Design review of an antibody Fv against a RelE/StbE toxin

The target was a bacterial addiction module toxin of the RelE/StbE family.

Target sequence: MNRDIVWTTQFKKDYKLALKRHLNIDLLDDIIRALSRGETLPEKNKDHALSGDWIGHRECHIQPDWLLVYRIEDDVLVLTLARTGTHSDLFGK

Starting Fv, numbered sequentially along each chain: VH: EVQLVQSGAEVKKPGSSVKVSCKASGYTFSNSYFSWVRQAPGQGLEWMGEILPLLGMTYYAQKFQGRVTITADESTSTAYMELSSLRSEDTAVYYCARYGNQKGKPKEYWGQGTLVTVSS VL: NFMLTQPHSVSESPGKTVTISCTRSSGKIDSKYVQWYQQRPGSAPTTVIYRNGKRASGVPDRFSGSIDSSSNSASLTISGLKTEDEADYYCQSVDSSTGSDVFGGGTKLTVL

The two are predicted to dock like this:
Amino acid sequence: MNRDIVWTTQFKKDYKLALKRHLNIDLLDDIIRALSRGETLPEKNKDHALSGDWIGHRECHIQPDWLLVYRIEDDVLVLTLARTGTHSDLFGK
Amino acid sequence: EVQLVQSGAEVKKPGSSVKVSCKASGYTFSNSYFSWVRQAPGQGLEWMGEILPLLGMTYYAQKFQGRVTITADESTSTAYMELSSLRSEDTAVYYCARYGNQKGKPKEYWGQGTLVTVSS
Amino acid sequence: NFMLTQPHSVSESPGKTVTISCTRSSGKIDSKYVQWYQQRPGSAPTTVIYRNGKRASGVPDRFSGSIDSSSNSASLTISGLKTEDEADYYCQSVDSSTGSDVFGGGTKLTVL
């Protein structure tokens, strides 16, 4: 059973920016599909929990400087897509 | 209140195509995957593919690659599955299914099924 | 690239317990989540168990799911059998190598 996918307003802007930058969006879409199914991401994606201001969120690498920040709420089967972009875009450097 | 309503039964000749529709109501159509699953008479369930309408992402079972096309129309909240080059073994009930989370209660919804009969 | 093998049929009396097995032919059963579907004659399938052992909304506590890594199988257990439990049951998992959902062959449960 797949997770319901929720988009933040900022994620929609980030996604449009990724398209405008001509990033290989299929890589992001494949990761979203894997996460929606509850799959464990490969080690190359460096999937890990965040702390501080992003506690409760996870981060993975679509590519070395292309990140996805997301949250999973498994009691209600929701995948929230919070941000995507470079380290600079998301964290200010 | 979430409902998936499919188009009616069809009788087709071998070599033709069929396009089955699945209209979603009761919440945002674009937020989750629509899956298509078929069931031949007296047989088990067979996954055909899926679409995430928001992103337009489609995935197809290898068996159907090249013969199946799954699309969505956001303006009508409708998903479509078209199967071409029909054969008698394509005779089956075709289901659409969708995950939903109504009032914090996750559930998978299924359409009523569409019987497609392929005969000469 | 794997099959999920279920018994073709099982039967048991009302009030008793039945277990339906689902054995994965290659790769590990616990590497991907297993779902269970119920299908009554003439109806669409409905989910009863998701993510190995979680009950779908509205499913009674007498339905449970489990994983046995040693036999490389999943199981659906129905206790306190009722006549309305008579249906076909399918397990389902994901083949990440092909991106496909895989269903078991199905089990007809008869409640005598």

Every structure and every effect on binding reported here came from computation, not experiment.

Design 1. The model suggested that VH Y99Q/P106V left affinity for the target far lower than before. In the parent, VH Y99 in CDR-H3 lay against target M1 through D4 and L77, and VH P106 also touched L77. The variant could not be placed reliably. Losing both a broad aromatic face and a loop-stiffening proline may have been responsible.

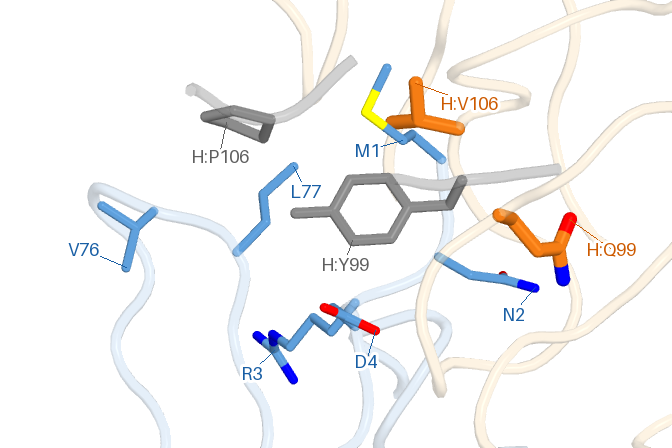
VH Y99Q/P106V laid onto the parent's pose near target M1 through D4 and L77, with old side chains gray, new ones orange and target residues blue. Only one of the repeated predictions is pictured each time, with dashes for its possible hydrogen bonds; the description keeps to bonds found in a majority of the models.

Design 2. The short version for VH N31I with VL S96A: worse predicted binding. VH N31 in CDR-H1 had shared a backbone hydrogen bond with target I5, while VL S96 in CDR-L3 only grazed target E39. Isoleucine could in principle keep that bond, and with no dependable pose the cause stayed unclear.

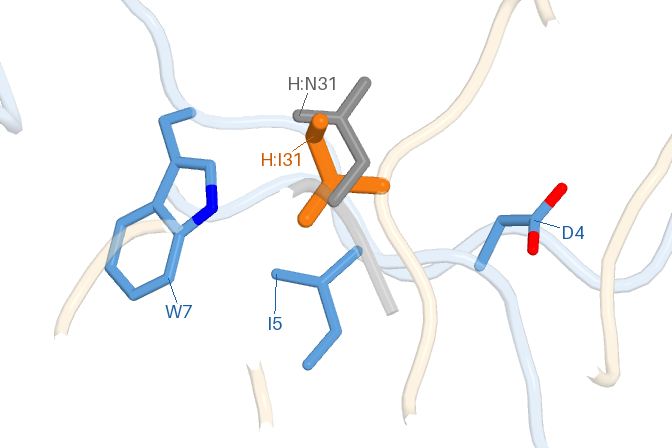
VH N31I beside target D4, I5 and W7.

Design 3. The modelled interface after VH Y59G was far less stable. This CDR-H2 tyrosine had hydrogen-bonded to target D30 and rested against target R33, and the variant had no clear binding position. Glycine can supply neither contact and loosens the backbone, so both effects may have counted.

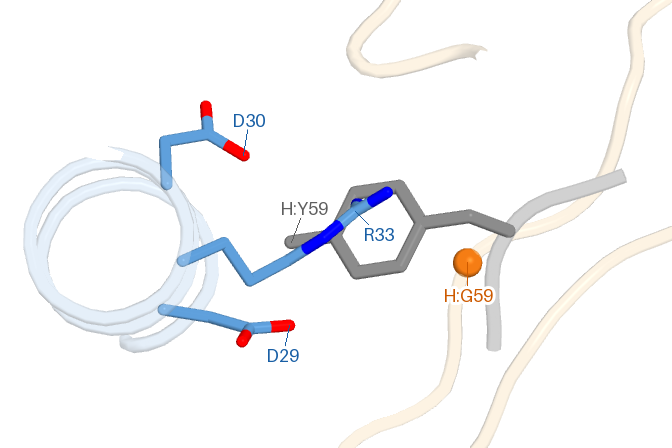
VH Y59G beside target D29, D30 and R33.

Design 4. The model suggested that VH N101L with VL S96N left affinity about where it was. In CDR-H3, a hydrogen bond from VH N101 to the backbone of target V76 gave way to a faint touch, and VL 96 lost its marginal contact with target E39. Neither contact seemed essential in this parent, which was retained.

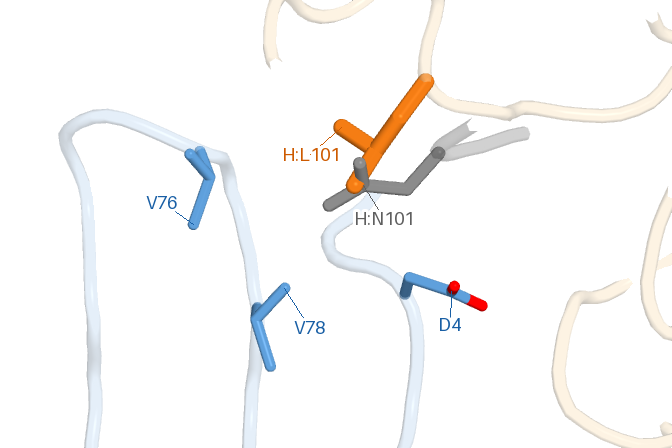
VH N101L beside target D4, V76 and V78.

Design 5. For VL V94D, the prediction was worse binding. The CDR-L3 valine had leaned on target R37, but aspartate made no lasting contact despite its complementary charge. The pose moved, separating VH Y99 from target M1 and N2 and breaking the bond from VH N101 to target V76.

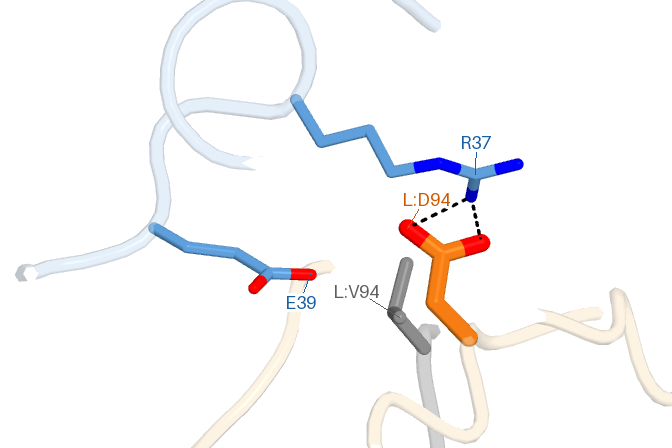
VL V94D beside target R37 and E39.

Design 6. The interface after VH L55F with VL G99N was predicted to be about as stable as before. In CDR-H2, phenylalanine kept target W7 and Y15 and exchanged D29 for I32 and L81. In CDR-L3, VL 99 lost its backbone hydrogen bond to target R33, and VL V94 left target R37. VH N31, S32 and R98 gained contacts with target D4. Gains and losses may have cancelled, and neither replacement was kept.

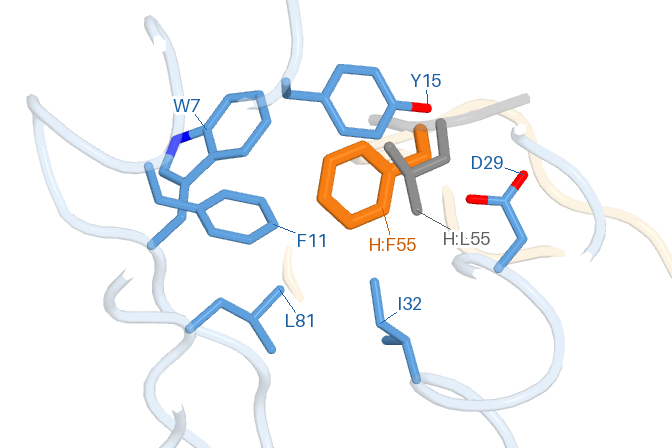
VH L55F among target W7, Y15, D29, I32 and L81.

Design 7. The model put affinity after VH M57T far higher than before, and this design became the parent. Both side chains sat against target D29 from CDR-H2, while VH N101 lost its bond to target V76. These contacts did not explain the gain, although a short hydroxyl-bearing side chain plausibly suited an acidic neighbour better than methionine did.

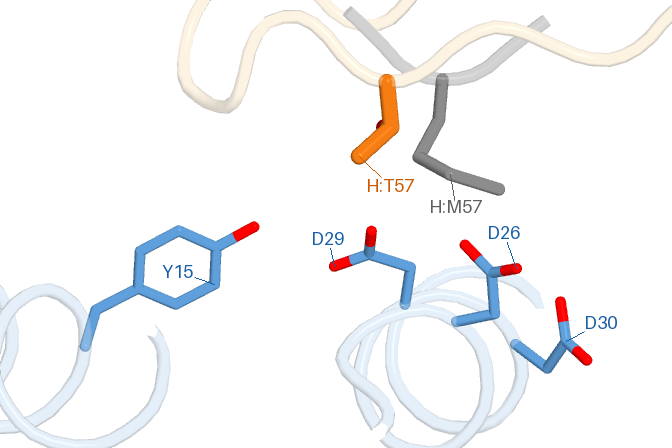
VH M57T near target Y15, D26, D29 and D30.

Design 8. The short version for VH S32Y: binding was expected to worsen. Serine and tyrosine alike only brushed target D4 from CDR-H1. The contacts gave no clear cause, but the ring added bulk without finding a partner.

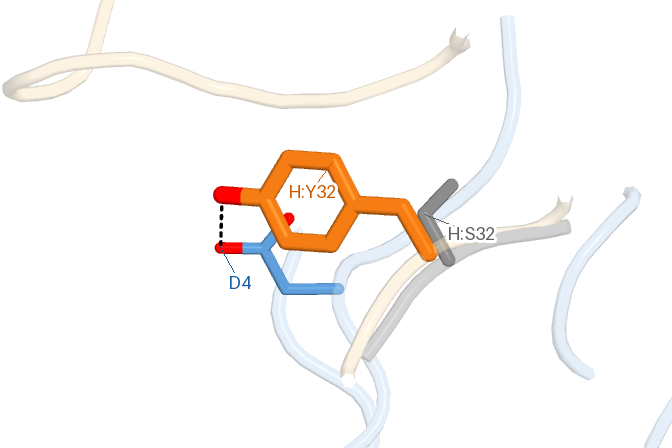
VH S32Y beside target D4.

Design 9. After VH Y33E with VL Y33Q, the computed interface was far less stable. VH Y33 in CDR-H1 had covered target I5 and R33. VL Y33 in CDR-L1 had lain against target G38 and E39, hydrogen-bonding to the G38 backbone. No trustworthy pose emerged, perhaps because flexible polar side chains could not stand in for one or both rings.

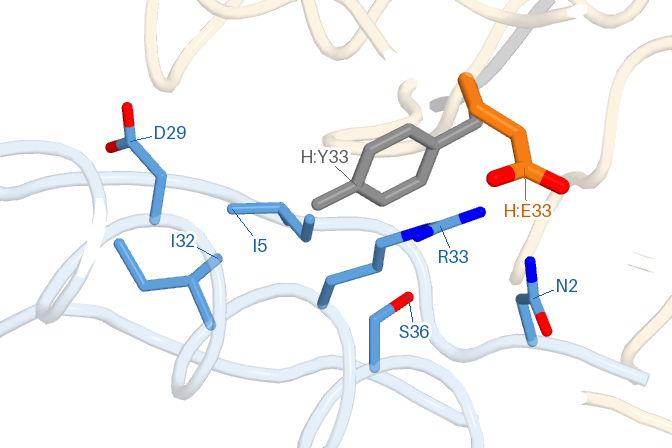
VH Y33E laid onto the parent's pose near target I5, I32, R33 and S36.

Design 10. The model suggested that VH Y99L with VL D30S raised affinity, and both were carried forward. VH Y99, which in this parent touched only target M1 and N2, gave way to a leucine whose backbone hydrogen-bonded to that of N2. VL 30 in CDR-L1 had no persistent contact before or after. The new bond offered a possible explanation, but neither replacement was tested alone.

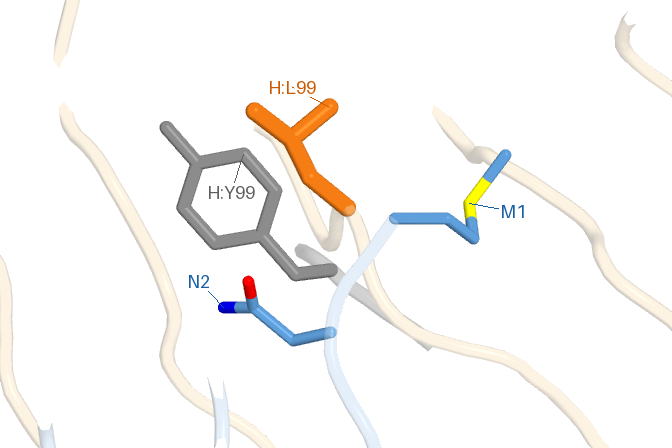
VH Y99L beside target M1 and N2.

Design 11. For VH N31E with VL V94D, the prediction was much worse binding. VH 31 left target D4 and I5, giving up its backbone bond, to touch target W7 and form a salt bridge with K12. VL 94 still met target R37. The Fv shifted, and VH L52, R98 and L99 lost their respective contacts with target I5, D4 and N2. The new salt bridge apparently could not repay those losses.

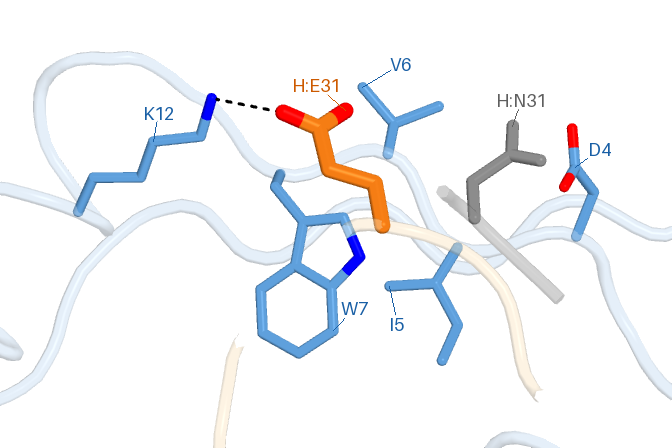
VH N31E near target D4, I5, W7 and K12.

Design 12. The modelled interface after VH Y59E with VL Y50W was much less stable. VH 59 stayed against target R33 but lost hydrogen bonds to target D30 and the D29 backbone, and now held a negative charge near D30. The framework tryptophan at VL 50 kept target M1 and added L77. Given design 3, losing VH Y59 was the likelier cause, possibly compounded by repulsion.

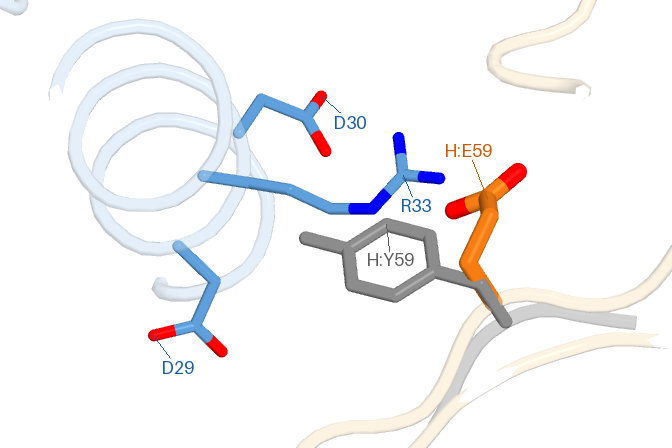
VH Y59E beside target D29, D30 and R33.

Design 13. The model suggested that VH S32R left affinity far lower. Arginine turned the serine's hydrogen bond with target D4 into a salt bridge, but VH R98 lost its own bridge to D4. Bonds from VH L99 and N101 to the backbones of target N2 and L77, respectively, also went, although VH L99 and VL T47 gained contact with target M1. The long side chain probably competed with CDR-H3 for D4.

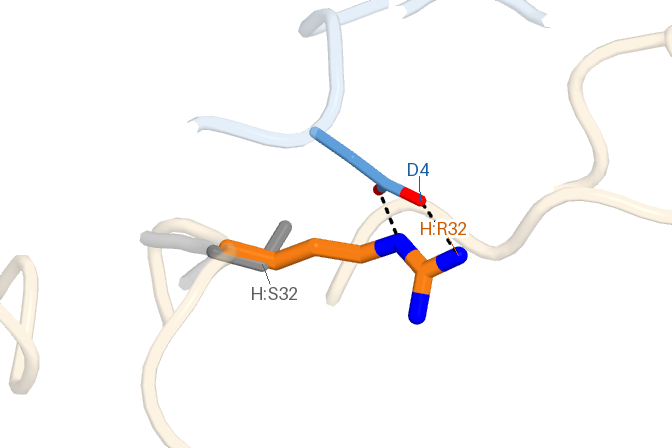
VH S32R beside target D4.

Design 14. The short version for VH N31D/N101I: far worse predicted binding. In the parent, VH N31 held target D4 and I5, and VH N101 hydrogen-bonded to target D4 and the backbones of N2 and L77. The variant's pose was uncertain. Isoleucine lacks the amide for those backbone partners, and aspartate may have repelled D4, but the effects could not be separated.

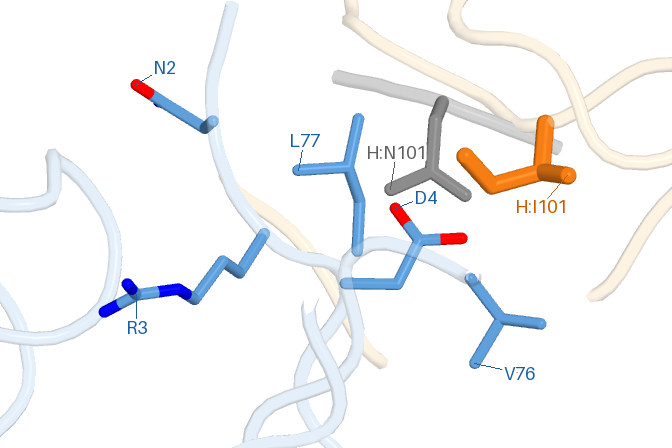
VH N101I laid onto the parent's pose near target N2, D4 and L77.

Design 15. After VH N101H with VL R51K, the interface was predicted to be far less stable. Histidine only skimmed target M1 and N2, giving up the asparagine's hydrogen bonds. VH N31, L99 and P106 also lost contacts with target D4, N2 and M1, respectively. In CDR-L2, VL R51 had sat near the like-charged target R3, whereas lysine made no steady contact. Any relief from repulsion was apparently outweighed.

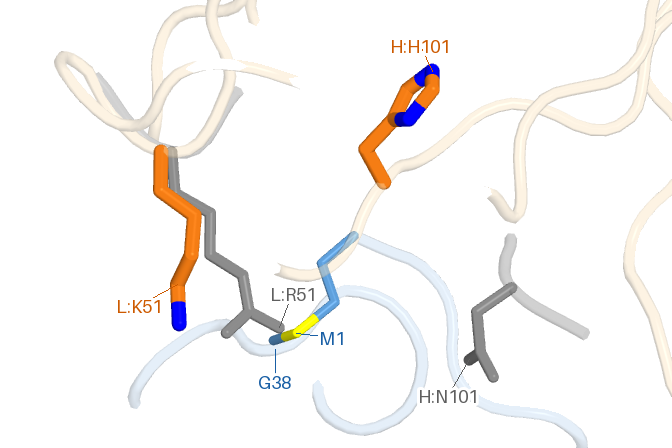
VH N101H and VL R51K, with the parent laid onto the new pose and target M1 and G38 drawn.

Design 16. The model suggested that VH S32A with VL Y33H left affinity higher, and both were kept. Alanine gave up the hydrogen bond to target D4. Histidine stayed against target G38, bonded to the R37 backbone, and engaged E39 through packing and its own backbone. VH N101 gained target M1, while VL K32 lost its salt bridge to E39 and VL V94 left R37. The histidine's bonds may have helped, but its share was not isolated.

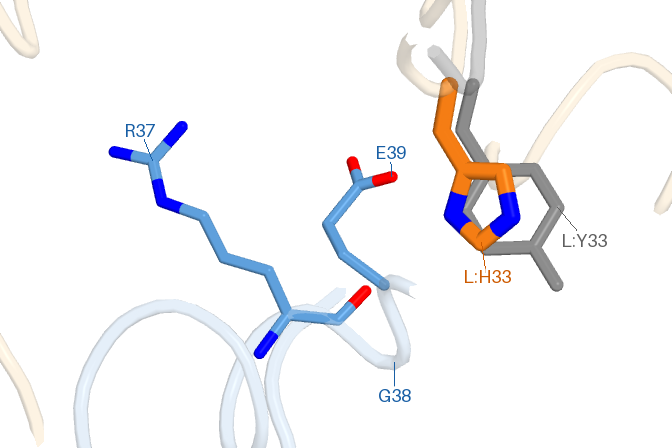
VL Y33H beside target R37, G38 and E39.

Design 16 was the best overall, with far better predicted binding than the start. It carried VH S32A/M57T/Y99L and VL D30S/Y33H.

Final sequence: VH: EVQLVQSGAEVKKPGSSVKVSCKASGYTFSNAYFSWVRQAPGQGLEWMGEILPLLGTTYYAQKFQGRVTITADESTSTAYMELSSLRSEDTAVYYCARLGNQKGKPKEYWGQGTLVTVSS VL: NFMLTQPHSVSESPGKTVTISCTRSSGKISSKHVQWYQQRPGSAPTTVIYRNGKRASGVPDRFSGSIDSSSNSASLTISGLKTEDEADYYCQSVDSSTGSDVFGGGTKLTVL

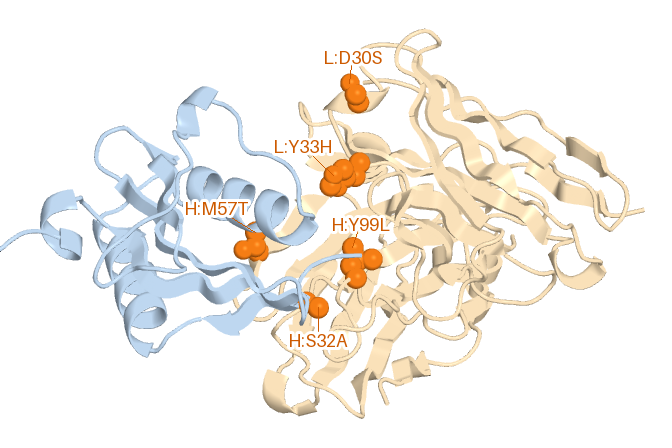
The final complex, with the target pale blue, the binder pale orange and side chains that differ from the start as orange spheres.

At the target's N-terminal segment, the predictions favored a hydrogen-bond network: the backbones of VH N31 and L99 paired with target I5 and N2, VH R98 bridged to D4, and VH N101 linked N2, D4 and L77. Leucine at VH 101 was tolerated in an earlier parent that lacked those links. Small side chains suited VH 32, and hydrophobic VH L52, L54 and L55 covered target I5, W7 and Y15.

Along the target's helix, the predictions favored threonine at VH 57, which hydrogen-bonded to target D29 in the final model, and tyrosine at VH 59 against D30 and R33. VH Y33 also lay on target R33. The acidic VH E50 and VL D101, never varied, both paired with target R37, and E50 also with R33. Histidine at VL 33 fitted the adjoining loop.

The predictions argued against bulk at VH 32, aspartate at VL 94 and removing the VH 59 tyrosine. On the weaker evidence of paired replacements, they also disfavored changing VH N31, disturbing the VH N101 network and stripping the rings from both VH 33 and VL 33. New salt bridges did not pay when existing backbone bonds were lost with them.